A phenylalanine on a β-strand, close to a loop bearing a methionine, marks this site on a DUF3284 domain-containing protein from Spiroplasma. Its partner here is a helical minibinder of 63 residues. Every structure and binding verdict below is computed, and none has been checked by experiment.

Target: MENNLLEQVYNYEKAVYQNTQQEQKRIMAVAVHFEIPAMPTEIFEILYKFLNQDAKTKITKDSSTGQVFIRKFNNQTLHYVLTKNHYTKEIELATFIDMNLFKINFDLIKVNNVNSEIVYTESWRWPTALKIKYRQKKLFKQKVKDKGYEIKTSIFEQLK

Starting binder: MKIFDAPEFNELAVKFLAKFTKMSTEELKKLLKELEEKGDDDNEIINVMKYVIRFILQDRAEQ

The two are predicted to dock like this:
Amino acid sequence: MENNLLEQVYNYEKAVYQNTQQEQKRIMAVAVHFEIPAMPTEIFEILYKFLNQDAKTKITKDSSTGQVFIRKFNNQTLHYVLTKNHYTKEIELATFIDMNLFKINFDLIKVNNVNSEIVYTESWRWPTALKIKYRQKKLFKQKVKDKGYEIKTSIFEQLK
Amino acid sequence: MKIFDAPEFNELAVKFLAKFTKMSTEELKKLLKELEEKGDDDNEIINVMKYVIRFILQDRAEQ
């Protein structure tokens, strides 16, 4: 068992090294854009509140990159690394699921003195190049869109 | 050496991700080269380190 997992790590390491020498796509990413009639500071405080629902250790504007936070997502408790925390600009969380890299990103753009735009992105990175089938991408896109709508709704409710 | 079942692998990988994400691309490339030069493919910890570093480097290169 342990030797089999070590063998899997060795095989992945060799594949990643070879793929780095040759450009190959090993990522699936979907972004959802929506406008919010609020200023970046207001939105960011709501984003932290959303990310901190029922959490013991909270992510704040003062949290450092590299800090690890335990979050429950889809009935699964995972350790997420805060990889970006640029107040009013960007928040990014990353973890490993089944040896694959998974990321959640919020990118915030001030549009004018009334509106801001949020770009919500989910991405998966695999160790080997995958030919992602149309059906797989479509299903993932719909899941990310549904999550984006949930986030948008939560933000609008908090703005009231 | 009982750290390589699937849940234990992910936990160790996350710890290395947390440590290495703070390092510059140049520092990570240097560290990866040093780890590769050791030539100790039997070291489970070093192999997970290299695994995570390569993920980070690839992700940064594609942004």

In the starting model, the binder's helix 1 lies across the target's strands, touching H79, V81, A94 and F96. Helix 3 also meets F96 and reaches the target's M99, K103 and R125. Each round makes replacements in the binder and compares the result with the current lead, initially the starting design.

Is F9→Y + K22→F worth making? Probably not; binding is predicted to fall. In helix 1, F9 rests on the target's V9 and M99, and tyrosine keeps only M99. The loop residue K22 lies against the target's T65 and G66, whereas phenylalanine finds no lasting partner. Either loss could matter, and the starting design stays.

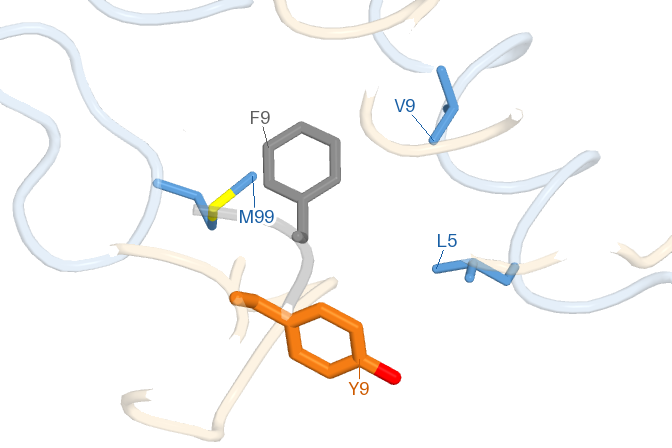
F9→Y near the target's L5, V9 and M99, with the old side chain gray, the new one orange and target residues blue. The close-ups each come from a single predicted structure, whose polar contacts are dashed; the discussion ignores those that don't recur across predictions.

Would A6→M be a step backward? No, the prediction is a step forward. This helix 1 alanine only grazes the target's L5, while methionine reaches the loop residues D98 and M99. A longer, flexible side chain plausibly covers surface that a methyl group leaves open. M6 joins the current lead.

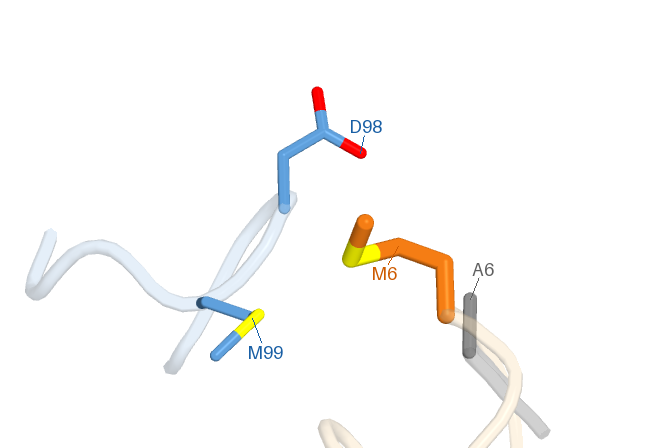
A6→M beside the target's D98 and M99.

What does V52→K do to complex formation? It is predicted to be strongly disfavoured. V52, in helix 3, sits against the target's F96, and with lysine no reliable binding arrangement emerges. Forcing a long, charged side chain into a snug nonpolar contact is the likely cost, so valine stays.

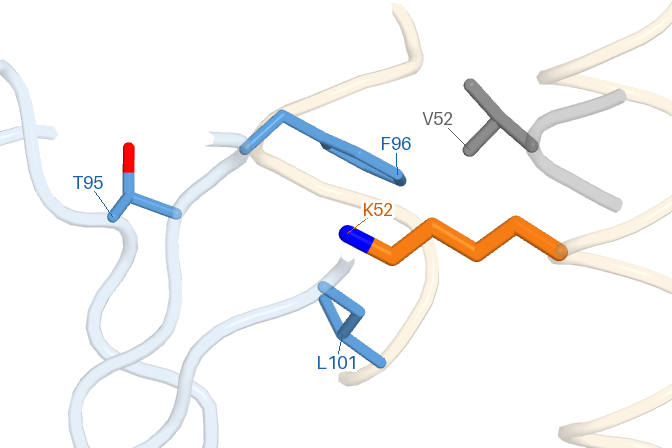
V52→K overlaid on the earlier pose, with the target's T95, F96 and L101.

Does T21→S pay off? Probably not; weaker binding is expected. T21, in helix 1, brushes the target's G66, V81 and T83, and serine makes similarly faint contact with T65, V81 and T83. The contacts explain little, though the lost methyl group may help fill the edge of the interface. Threonine is kept.

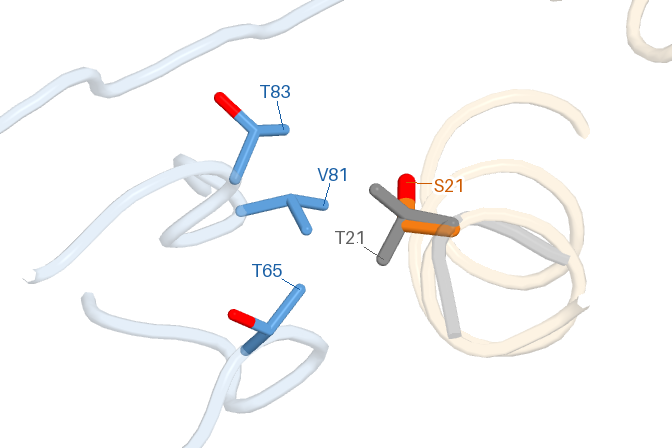
T21→S near the target's T65, V81 and T83, with the old binder overlaid on the new pose.

Is F9→T a setback? Yes, predicted binding worsens sharply. The binder shifts, and position 9 leaves the target's M99 for L78, H79 and T95, hydrogen bonding to H79. Meanwhile the binder's M6 loses D98 and M99. The new bonds apparently fail to repay the lost grip on that loop, and the current lead stands.

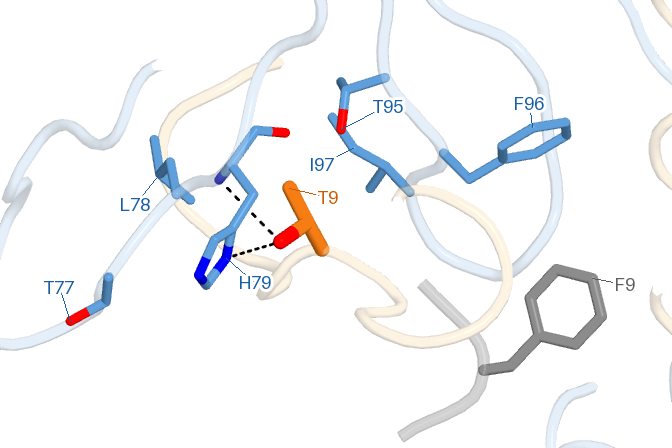
F9→T among the target's L78, H79, T95 and F96, with the old binder overlaid on the new pose.

What would you predict for N10→D + Q58→E? Complex formation is predicted to be favoured. In helix 1, aspartate keeps the asparagine's contacts with the target's F96 and I97 and its hydrogen bond to the M99 backbone. It adds a bond to the D98 backbone, despite the like charge nearby. In helix 3, Q58 hardly reaches the target's R26 and R125, but glutamate forms salt bridges with both. Backbone NH groups and arginines each suit a carboxylate, so the credit cannot be divided. Both replacements carry forward.

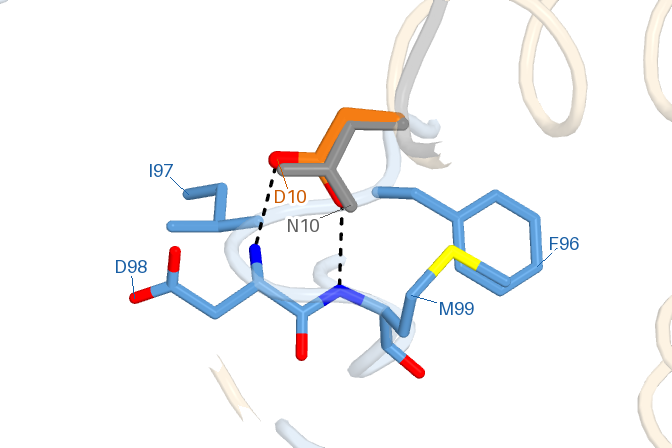
N10→D beside the target's F96, I97, D98 and M99, with the old binder overlaid on the new pose.

Is T21→S worthwhile on this new background? Probably not; a large drop in binding is predicted. The binder adopts a different pose, with serine just touching the target's R135 instead of G66, V81 and T83. Such light contacts hardly explain so large a change, but the direction matches the earlier serine result. T21 remains.

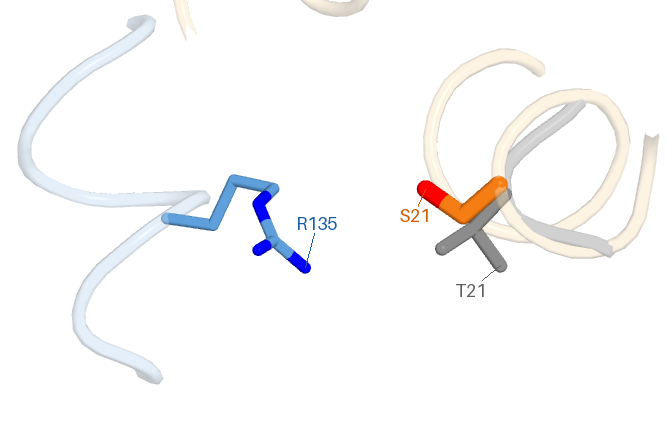
T21→S near the target's R135, with the old binder overlaid on the new pose.

Would Y51→A set the binder back? Yes, a long way, by prediction. Y51, in helix 3, touches the target's Y12, M99 and P127 and hydrogen bonds to the M99 backbone. Alanine holds none of these, the pose shifts, and the binder's R54 loses its salt bridge to the target's E13. A methyl group seems too short to span the gap, so the current lead is unchanged.

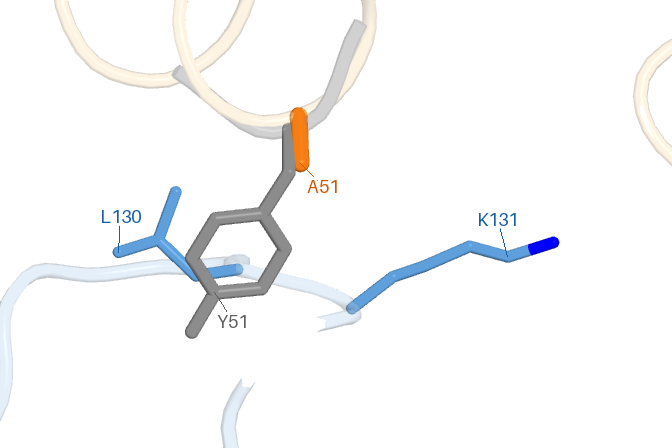
Y51→A with the target's L130 and K131, the old binder overlaid on the new pose.

How does the complex respond to M6→L + F9→I + A13→Y + Y51→A? Its formation is predicted to be heavily disfavoured. All these positions originally touch the target's M99, at least lightly, and the variant has no dependable pose. Y51→A is already costly alone, and tyrosine may crowd the spot where A13 meets the target's F96. Individual shares are unknown, and none is kept.

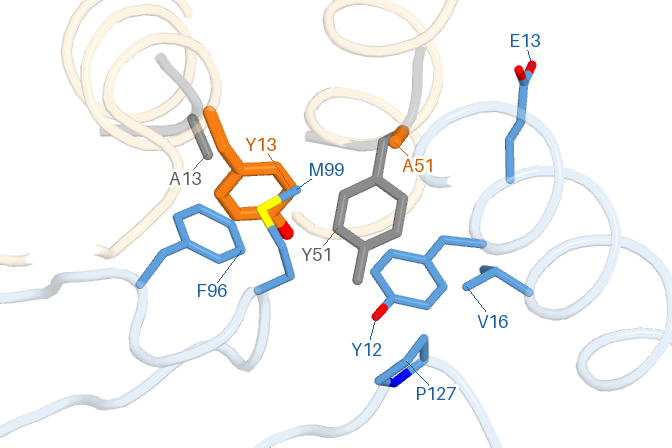
Y51→A and A13→Y overlaid on the earlier pose, with the target's Y12, F96, M99 and P127.

Is there anything to gain from K2→R + A18→R + K22→I + V52→I? Probably not; binding is predicted to fall steeply. The model cannot place this binder with confidence. K2 has no stable contact to lose, but A18 in helix 1 fits against the target's G66 and V81, K22 against T65 and G66, and V52 against F96. Arginine's bulk at 18 is one suspect among several. The set is dropped.

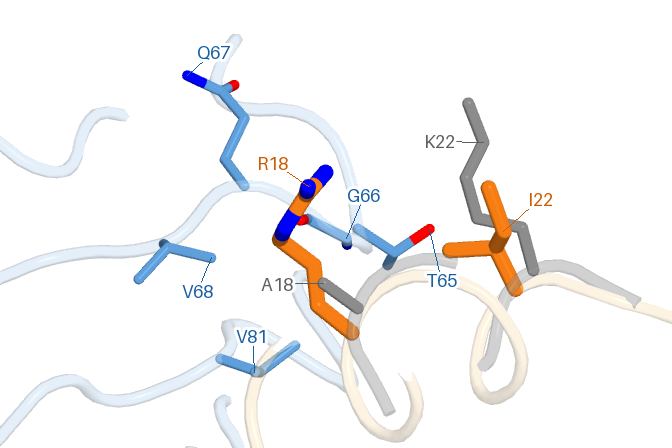
A18→R and K22→I overlaid on the earlier pose, with the target's T65, G66, V68 and V81.

Does A18→S + Y51→E lose ground? Yes, a great deal in predicted binding. No trustworthy pose remains to inspect. Serine would bring a hydroxyl to the target's G66 and V81, and glutamate would put a charge where the ring meets M99 and P127, not far from the target's acidic E13. Either could be unwelcome, and neither is adopted.

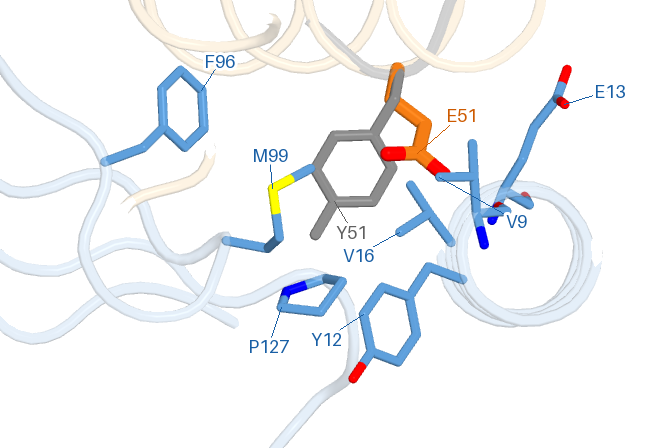
Y51→E overlaid on the earlier pose, with the target's Y12, E13, M99 and P127.

What follows from M6→E + N43→A? Complex formation is predicted to be about unaffected. In the current lead, M6 only skims the target's Q8 and M99, and the loop residue N43 skims the target's L6. Neither new side chain makes a lasting contact, so little seems to be at stake on this background. Without a gain, the current lead stays.

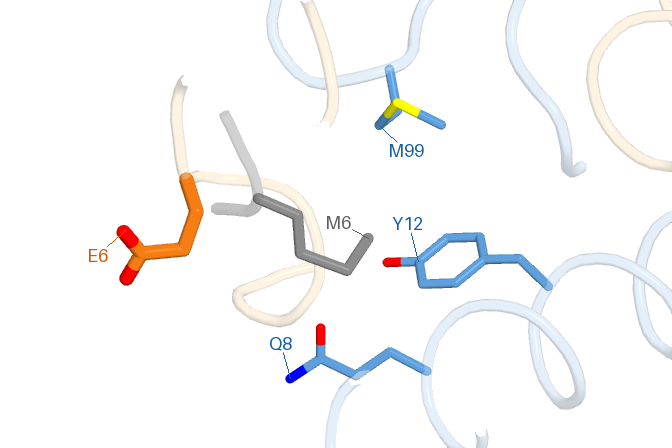
M6→E near the target's Q8, Y12 and M99.

Is A18→M + V48→L worth having? Probably not; much weaker binding is expected. The binder moves to another pose, where methionine grazes the target's Q136 and the fit against G66 and V81 is gone. Position 48, in helix 3, has no steady target contact either way. Crowding at 18 is plausible, though leucine could also disturb the binder's own packing. Both are discarded.

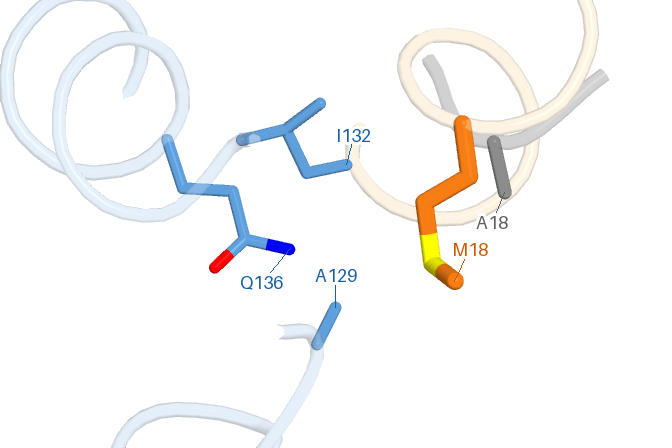
A18→M near the target's A129, I132 and Q136, with the old binder overlaid on the new pose.

Would K2→G + M6→Q + D10→E + K22→R be a step backward? Yes, a large one is predicted. In a different pose, position 10 leaves the target's D98–M99 backbone for W124, F140 and K143, forming a salt bridge with K143 but nearing the like-charged E122. G2 brushes the target's K147, while Q6 and R22 find no steady partners. Glutamate may be too long for the aspartate's backbone bonds, though it is not tested alone. The current lead holds.

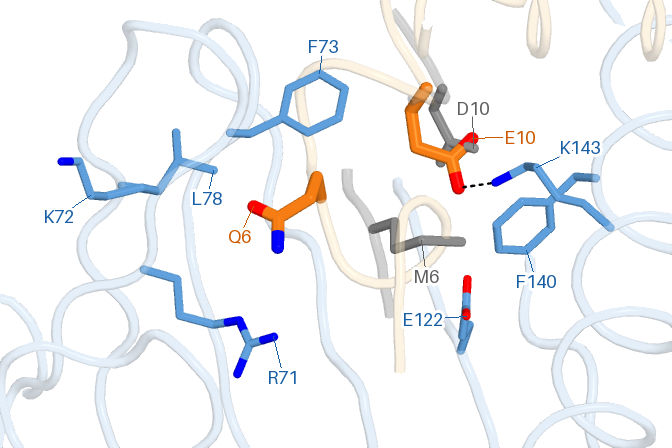
D10→E and M6→Q with the target's F73, E122, F140 and K143, the old binder overlaid on the new pose.

What is the outlook for F9→K + E62→D? Complex formation is predicted to be favoured. Lysine gives up the phenylalanine's contact with the target's L5 but still lies on M99, presumably through its hydrocarbon stem. In helix 3, aspartate preserves the salt bridge to the target's R125. The pose shifts, bringing the binder's M6 and E11 onto the target's H79 and parting R54 from the target's E13. These exchanges do not clearly explain the gain, but position 9 evidently need not be aromatic. Both replacements enter the current lead.

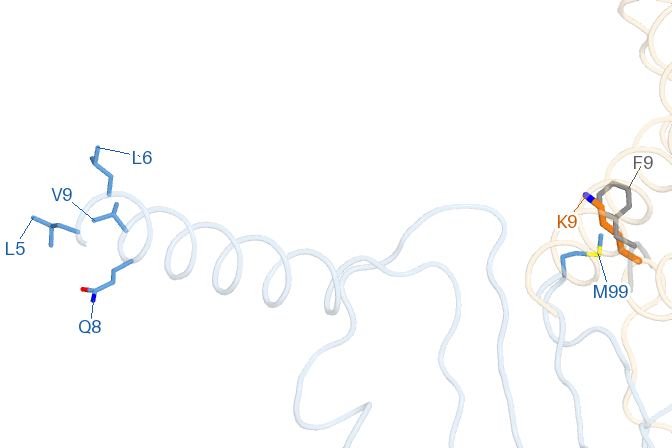
F9→K near the target's L5, V9 and M99.

Does T21→V + Y51→Q earn a place? Not for binding; no real change is expected. Valine settles against the target's T65 and T83, firmer than threonine's glancing contacts. Glutamine keeps the target's P127 but loses M99 and its backbone hydrogen bond, while the binder's V48 picks up M99. Gains and losses may cancel, and the pair is set aside.

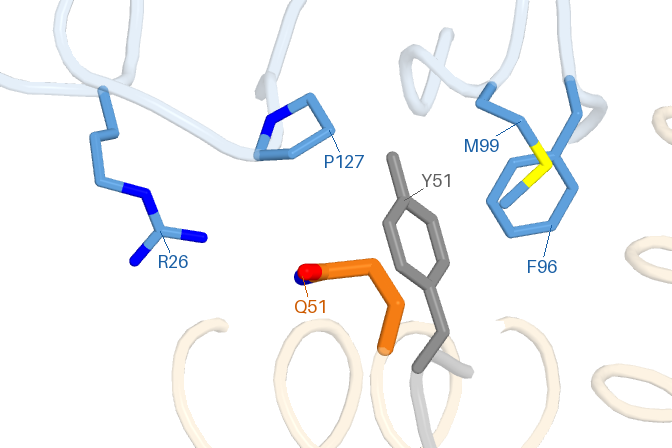
Y51→Q with the target's R26, F96, M99 and P127.

Is F4→L + D5→T + T21→V + Y51→Q a move in reverse? No, predicted binding improves. V21 rests on the target's T83, and Q51 touches both M99 and P127, without the tyrosine's hydrogen bond. The binder's M6 returns to the target's D98 and M99, and V14 gains V68. The loop replacements at 4 and 5 are all that distinguish this from the previous variant, yet neither holds on to the target, and F4's contact with I70 disappears. Their effect may be indirect, through how helix 1 sits. The whole set carries forward.

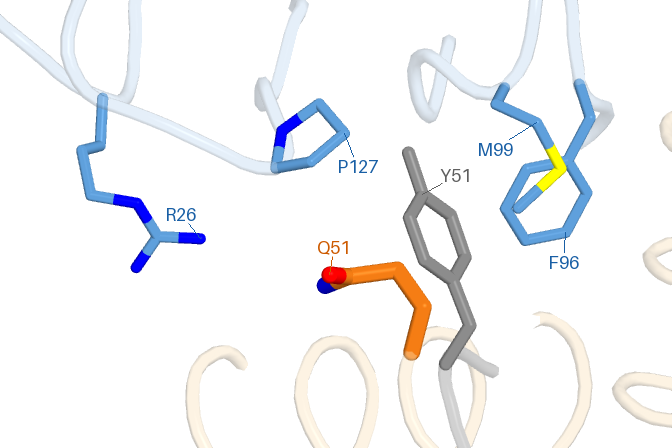
Y51→Q beside the target's R26, F96, M99 and P127.

How does A13→I + K22→V affect complex formation? It is predicted to be strongly disfavoured. Isoleucine meets the target's F96 and M99 just as alanine does, and valine touches T65 more firmly than lysine. However, the binder's V48 and Q51 lose M99, and V14 loses V68. The branched side chain at 13 may wedge its neighbours away, although valine's part is unresolved. Neither is retained.

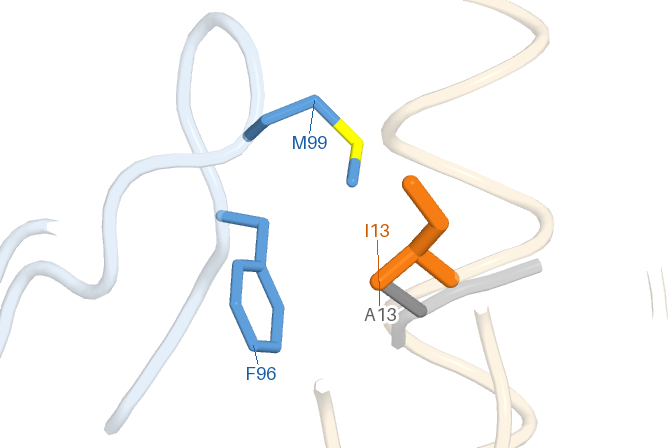
A13→I against the target's F96 and M99.

Is D10→L + V21→R + V48→L + D62→E a good trade? Probably not; binding is predicted to drop sharply. No credible pose is found. Leucine at 10 cannot accept hydrogen bonds from the target's D98–M99 backbone, and the larger residues at 21 and 48 may crowd T83 and M99. Glutamate at 62 reaches R125 in earlier designs, making it a less likely culprit. The current lead is retained.

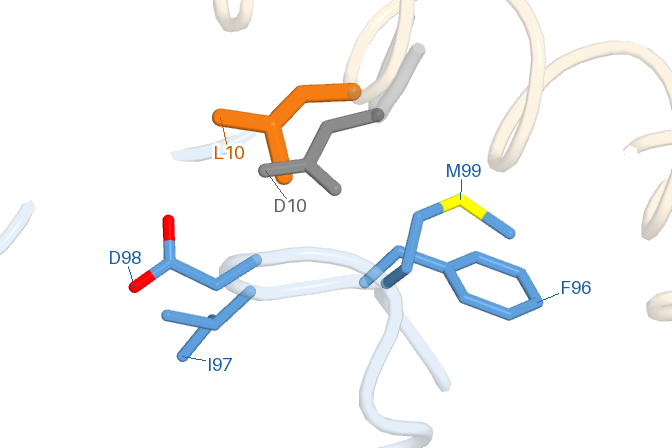
D10→L overlaid on the earlier pose, with the target's F96, I97, D98 and M99.

The best design overall therefore combines F4→L + D5→T + A6→M + F9→K + N10→D + T21→V + Y51→Q + Q58→E + E62→D. It is predicted to bind far better than the start, with a confidently modelled interface.

Final binder: MKILTMPEKDELAVKFLAKFVKMSTEELKKLLKELEEKGDDDNEIINVMKQVIRFILEDRADQ

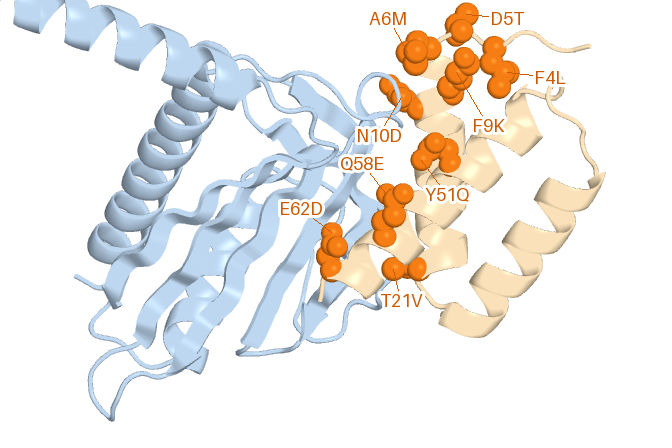
The final complex, with the target pale blue, the binder pale orange and side chains that differ from the start as orange spheres.

For this target, the predictions favour nonpolar cover around F96, supplied by the binder's A13, L17, V52 and F55. L17 and F55 are never varied, so their importance is inferred from contacts. Small alanines at 13 and 18 and valines at 14 and 21 suit the target's strands. Around the target's M99, the favoured design has side chains long enough to reach it, such as the binder's M6, K9 and Q51, with V48 alongside. Aspartate at 10 accepts hydrogen bonds from that loop's backbone, while the acidic E58, D59 and D62 answer the target's R26, K103 and R125.

The clearest replacements to avoid, each predicted to weaken binding on its own, are lysine at 52, alanine at 51, threonine at 9 and serine at 21. Bulk at 13 or 18 and replacing D10 also look risky, though that evidence comes only from combined replacements.